# Mutating a nanobody against 2-iminobutanoate/2-iminopropanoate deaminase

The target, 2-iminobutanoate/2-iminopropanoate deaminase: MTQRRVILSGSTFEEQIGYARAVVDGDRVYVSGTTGFDYTAMTISDDVVEQAEQCLRNIEAALAEAGCTFDDVVRVRYLLPDRADFEPCWPVLRRRFGTVRPAATMLECGLADPRMKIEIEVDARRTAG

The starting nanobody: EVQLVESGGGVVQPGGSLRLSCAASGFTLLLYQMSWVRQAPGKGPEWVSSILPLDGIMLYADSVKGRFTISRDNSKNTLYLQMNSLRPEDTALYYCARDKGSSTILRDVDNLDHSSQGTLVTVSS

Backbone model:
Amino acid sequence: MTQRRVILSGSTFEEQIGYARAVVDGDRVYVSGTTGFDYTAMTISDDVVEQAEQCLRNIEAALAEAGCTFDDVVRVRYLLPDRADFEPCWPVLRRRFGTVRPAATMLECGLADPRMKIEIEVDARRTAG
Amino acid sequence: EVQLVESGGGVVQPGGSLRLSCAASGFTLLLYQMSWVRQAPGKGPEWVSSILPLDGIMLYADSVKGRFTISRDNSKNTLYLQMNSLRPEDTALYYCARDKGSSTILRDVDNLDHSSQGTLVTVSS
């Protein structure tokens, strides 16, 4: 018994390109790439470690809306314009993923806004029906 | 030769609507944070709205949230501001601007490198 639903942020941006904040499909949860912007404060840190922490806070909110926690994460992708910025983030990432140990990929690639130093994408599997 | 040319201002009654346009040349609008800024008579500049590069996250000042909508048309290299439910306190000179994209504060009117001359919006009965 599988039901697909989307989680939206309520912006017109989602309609313009067919974007969802997250997709829930049965026991699977797919959270879109998430950046270190703080949309309440309308700020972004210039420090990649602080951006990683904000990414994880934003992801935690999306997972909670889908009925998940970081313990449900099975896949993570890290996207950074400068691969040298990855190691400074390791303590923050280990704090959130060190026990659950999702399958991981890291890519060096450009991101949508030049202030972005890291973007994080997660997939989760719900353990409760 | 970066240029921004705005249009669409005018006089409107309270509760009315206007759409401002801002045609960009000399750069690709999609690749920059673009902003609308307004300046009421006797006041300093007030940030109204921004749209972020590429993915187009839209940000709004609390005073306009729910009433104004920023957008862009990449094929025309043009920025828009749809203003609905206008109030007398929205009366101002409105201009569009390109952000340098370097500020940790996204609503920073001091981080703009190019702006249009402005179009007057007057909301009065």

The site spans three stretches of the target. The first runs from loop residues S9 to S11 into a helix carrying T12, F13 and Q16. The second is a loop that offers the large side chains of F37, Y39 and M42, followed by T43 to D46. The third is a loop from A112 to R115, with charges at D113 and R115.

In and around the nanobody's CDR2, W47 meets target M42, L52 meets F37, P53 meets D113, L54 meets A112, D55 meets F13, I57 meets Y39, and M58 meets S11 and T12. In CDR3, T104 and L106 pair their backbones with those of target I44 and M42. Binder Q33 and the backbone of S103 hydrogen-bond to target R115. Numbering is sequential along each chain and follows no antibody scheme.

All structures and binding outcomes here are computer predictions, with nothing measured. Each trial mutates the parent, meaning the best design up to that point, and is compared with it.

## Trial 1: L59F

What does L59F do, just past the end of CDR2? It gives a better predicted binder. The binder's leucine only grazes target Y39 and M42, whereas phenylalanine rests against both. A flat, nonpolar ring suits a tyrosine ring and a pliable methionine, and it probably fills space that leucine leaves open. The L59F design becomes the parent.

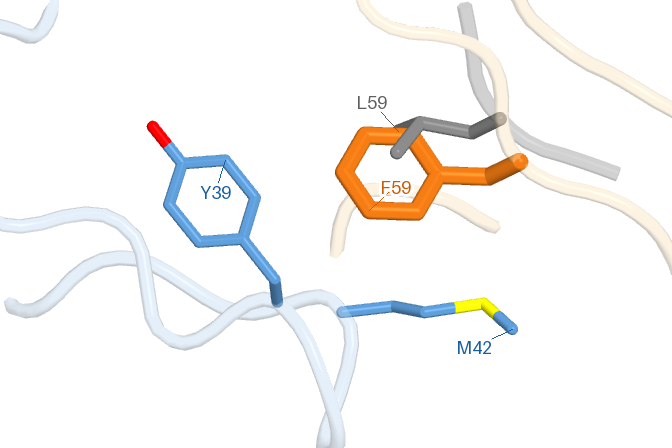
L59F beside target Y39 and M42, with the old side chain in gray, the new one in orange and target residues in blue. Each close-up shows one of several predicted models, with close polar atoms joined by dashes; the text goes by what most predictions agree on, which may be fewer bonds.

## Trial 2: L52F

How does L52F, within CDR2, fare? The modelled interface deteriorates sharply. Both side chains lie against target F37, so the ring finds no new partner. Meanwhile, the backbones of binder G101 and S103 lose their hydrogen bonds to target R115. One reading is that leucine already fills this space and that extra bulk disturbs the seating of CDR3. The parent keeps L52.

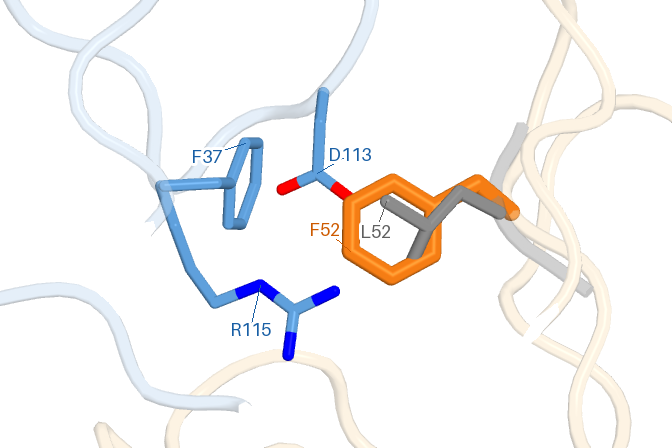
L52F with target F37, D113 and R115.

## Trial 3: F59M and L106F

What happens when F59M is combined with L106F in CDR3? The result is a far poorer predicted binder. In the parent, F59 covers target Y39 and M42, while L106 nestles against target F37, M42 and T43. The variant cannot be placed reliably on the target, so its contacts are unknown. Losing a ring at 59 or crowding one in at 106 could each upset the fit around target M42, and this trial cannot separate the two. Neither mutation is kept.

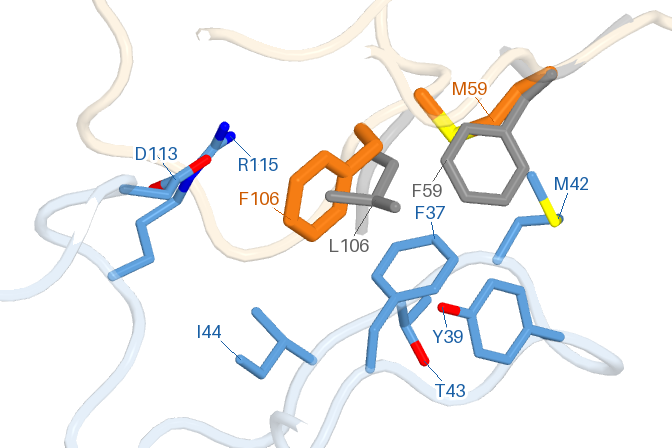
F59M and L106F among target residues including F37, Y39, M42 and T43.

## Trial 4: S103D

What comes of adding a negative charge to CDR3 with S103D? It is expected to reduce affinity greatly. Position 103 bonds to target R115 through its backbone both before and after, and the aspartate gains no salt bridge. Binder G101 also loses its backbone bond to that arginine. An unpartnered charge may be costly here, although the contacts do not fully explain so large a drop. S103 stays.

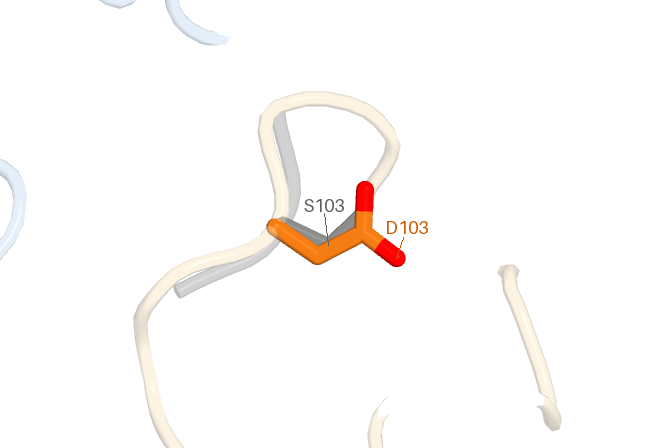
S103D, with no target residue near enough to be drawn.

## Trial 5: F59E

How does the design respond to F59E? Its modelled interface deteriorates severely. The parent's ring lies on target Y39 and M42, but with glutamate no dependable binding arrangement emerges. A carboxylate is costly to remove from water and offers little to a largely nonpolar patch, which plausibly explains why both leucine and phenylalanine do better here. F59 is retained.

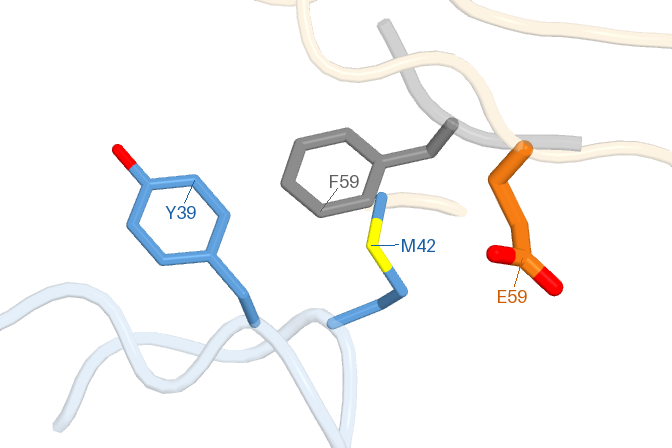
F59E next to target Y39 and M42.

## Trial 6: P53W

What is the effect of P53W in CDR2? It makes a poorer predicted binder. Proline sits against target D113, while tryptophan contacts A112 instead. Binder L54 trades target F13 for M116, binder D55 loses its backbone pairing with target T12, and binder T104 loses contact with target S45. Proline is compact and restricts the backbone, so it may hold the loop in a shape that serves its neighbors. The parent keeps P53.

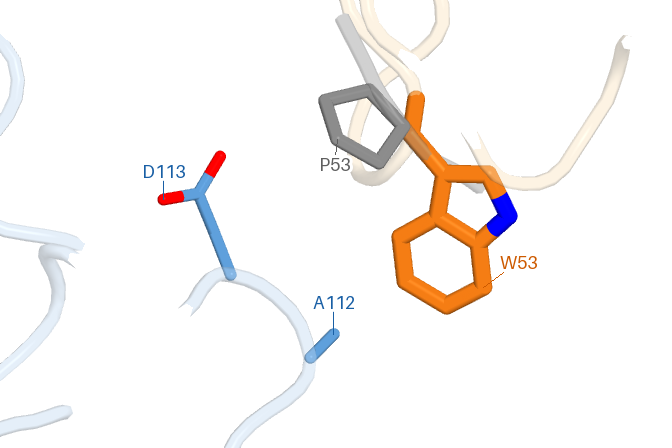
P53W with target A112 and D113.

## Trial 7: I57W and L106N

What do I57W in CDR2 and L106N in CDR3 do together? They are expected to reduce affinity by a wide margin. Binder I57 normally lies against target S11 and Y39, and binder L106 against target F37, M42 and T43. The variant's placement is too uncertain to read new contacts from. Tryptophan may be too large at 57, or asparagine too polar at 106, but neither can be blamed alone. Both are dropped.

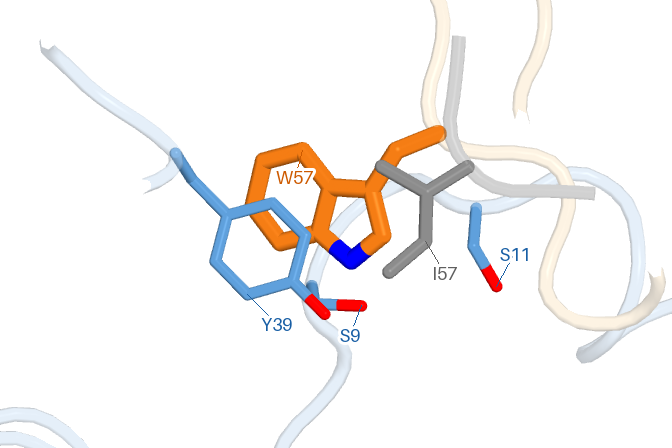
I57W near target S9, S11 and Y39.

## Trial 8: L54G and G56K

How does CDR2 take L54G together with G56K? The modelled interface deteriorates. Glycine at 54 keeps only a trace of leucine's contact with target F13 and A112. At 56, where glycine merely brushes target S11 and T12, lysine reaches target F13 and Y19, hydrogen-bonds to the G33 backbone and forms a salt bridge with E119. Binder I57 also gains contact with target F37.

Against these gains, binder D55 loses its backbone bonds to target S11 and T12 and its contact with F13. The losses along the loop seem to outweigh even a new salt bridge, though each mutation's share is unknown. The parent is unchanged.

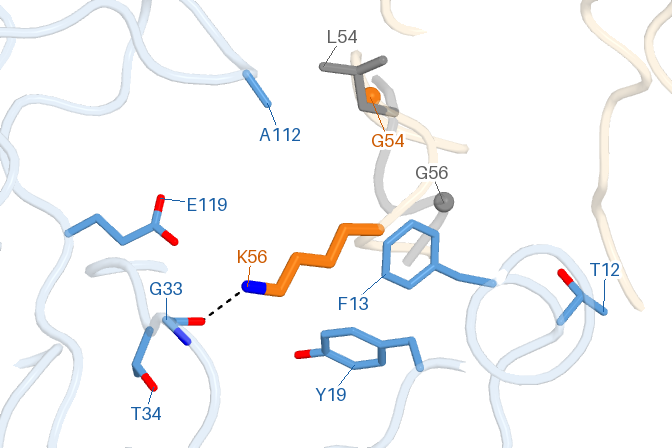
L54G and G56K with target residues including F13, Y19, G33, A112 and E119.

## Trial 9: I51L

What does I51L do at the start of CDR2? Predicted binding stays about the same. Isoleucine and leucine each make only glancing contact with target T12. Their similar size and hydrophobicity, at the margin of the interface, probably leave the target little to distinguish. I51 stays in place.

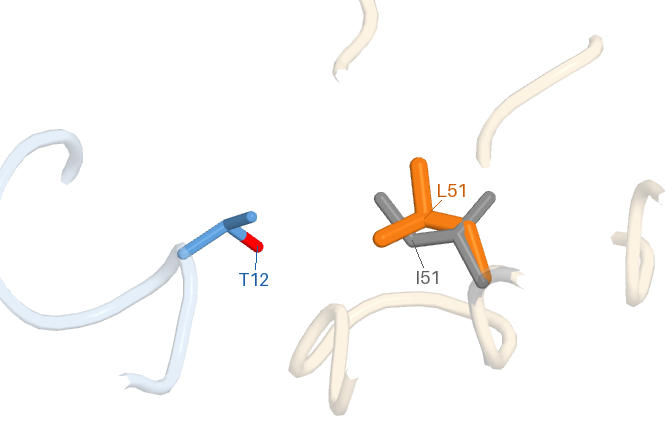
I51L beside target T12.

## Trial 10: G101Y

What follows from G101Y in CDR3? The variant is a much poorer predicted binder. The parent's glycine hydrogen-bonds through its backbone to target R115, while the tyrosine variant yields no trustworthy model of the complex. A large, rigid ring may not fit so close to the arginine, or it may force the loop into another shape. The mutation is discarded.

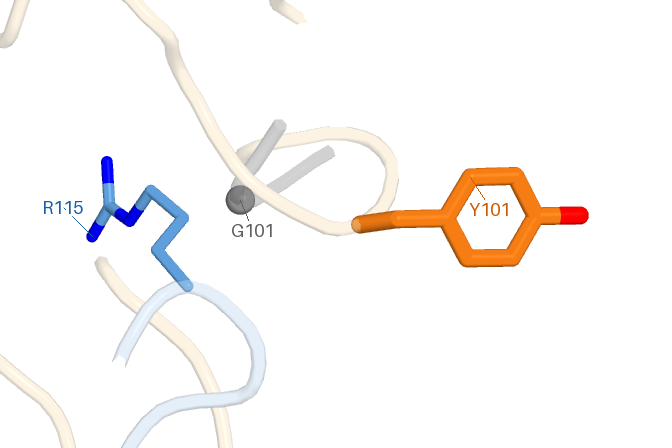
G101Y near target R115, with the variant laid onto the parent's pose.

## Trial 11: L106Y

How does L106Y fare on its own? A steep loss of affinity is expected. Leucine fits against target F37, M42 and T43 and pairs its backbone with that of M42, but with tyrosine the nanobody has no reliably predicted position. This suggests a space too tight for an aromatic ring. That would also fit trial 3, although a second mutation clouds that result. The parent keeps L106.

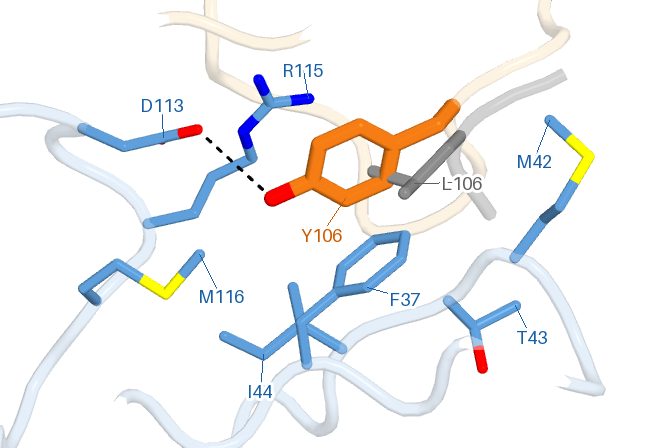
L106Y among target residues including F37, M42, T43 and I44.

## Trial 12: I51R and F59W

What results from pairing I51R with F59W, on either side of CDR2? The pair makes a poorer predicted binder. Arginine turns a faint contact with target T12 into a hydrogen bond, and tryptophan still covers target Y39 and M42. However, binder L54 parts from target F13, and binder D55 loses its backbone pairing with target T12. Either larger side chain might displace the loop between them, and the same losses accompany P53W. Neither mutation goes forward.

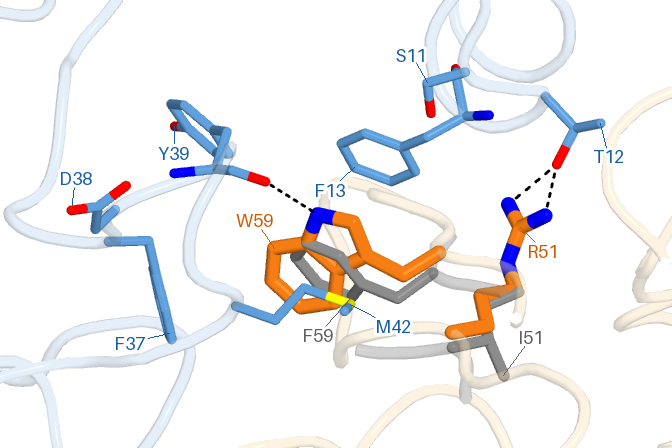
I51R and F59W with target residues including T12, F13, Y39 and M42.

## Trial 13: L54F

What happens with L54F in the middle of CDR2? The modelled interface is essentially unchanged. Phenylalanine lies against target F13 and A112 just as leucine does. There appears to be room for either hydrophobic side chain, with no added benefit from a ring. L54 remains.

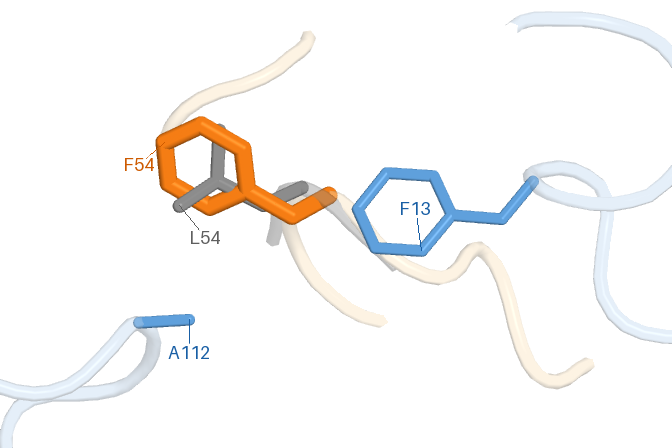
L54F with target F13 and A112.

## Trial 14: G101Q and L106V

How do G101Q and L106V fare together in CDR3? They are expected to enhance affinity. Glutamine lies along target P114 and R115, replacing glycine's backbone bond to R115. Valine gives up leucine's contact with target T43, but keeps F37, M42 and the backbone pairing with M42. Elsewhere, binder R72 and the backbones of L54 and G56 gain hydrogen bonds to target T12, while binder S103 loses its bond to target R115.

Flexible glutamine may fit where tyrosine does not, and the smaller valine may let the nanobody settle differently, but neither is tested alone. The backbone bonds to target R115 are evidently dispensable in this setting. Both mutations enter the new parent.

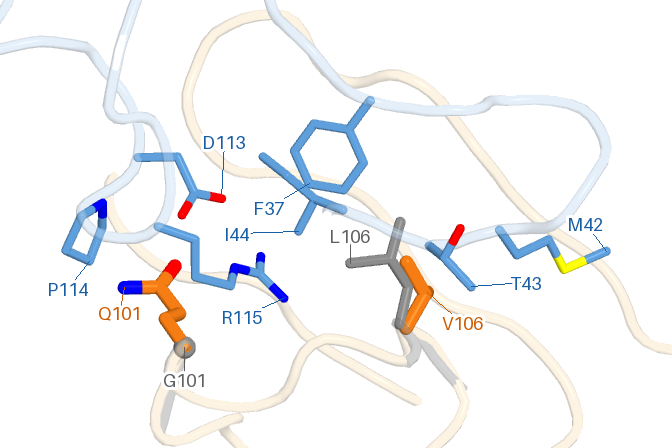
G101Q and L106V with target residues including F37, M42, P114 and R115.

## Trial 15: I105D

What does I105D do in CDR3? The modelled interface improves. Isoleucine hardly reaches target M42, whereas aspartate rests against target T43. Binder R107 also gains a hydrogen bond to the backbone of target A41 and contact with M42. A short, polar side chain may suit the threonine and help orient the nearby binder arginine, though it forms no salt bridge with the target. I105D is carried forward.

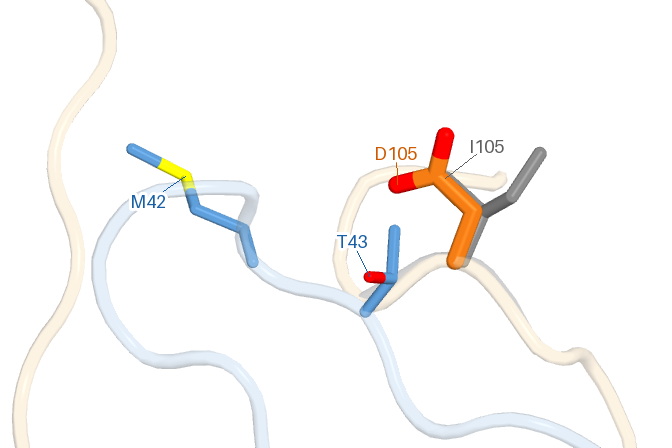
I105D beside target M42 and T43.

## The design with L59F, G101Q, I105D and L106V

The best design overall carries these four mutations. It is a far better predicted binder than the starting nanobody, and its interface is modelled with confidence.

Its sequence: EVQLVESGGGVVQPGGSLRLSCAASGFTLLLYQMSWVRQAPGKGPEWVSSILPLDGIMFYADSVKGRFTISRDNSKNTLYLQMNSLRPEDTALYYCARDKQSSTDVRDVDNLDHSSQGTLVTVSS

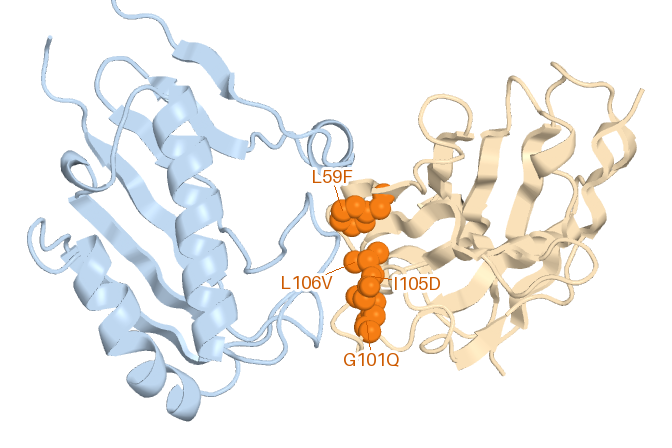
The whole final complex, with the target in pale blue, the binder in pale orange and the side chains changed by L59F, G101Q, I105D and L106V as orange spheres.

## What this target wants from a binder

The predictions favor well-sized hydrophobic side chains around target F37, Y39 and M42. On the binder, that means phenylalanine at 59, leucine at 52 and a compact aliphatic residue such as valine or leucine at 106, supported by W47 and I57.

They also favor backbone pairing, from binder T104 and V106 to target I44 and M42, and from binder D55 to target T12. In CDR2, this goes with proline at 53 and either leucine or phenylalanine at 54. Among polar binder residues, Q33 and Q101 meet target R115, R72 bonds to target T12, and D105 and R107 line the target loop from A41 to T43. The evidence for Q101 comes only in combination with V106.

The predictions argue against phenylalanine at binder position 52, tryptophan at 53, tyrosine at 101 or 106, and acidic residues at 59 or 103. They also discourage gaining a side-chain hydrogen bond or salt bridge at the cost of CDR2's hold on target T12 and F13.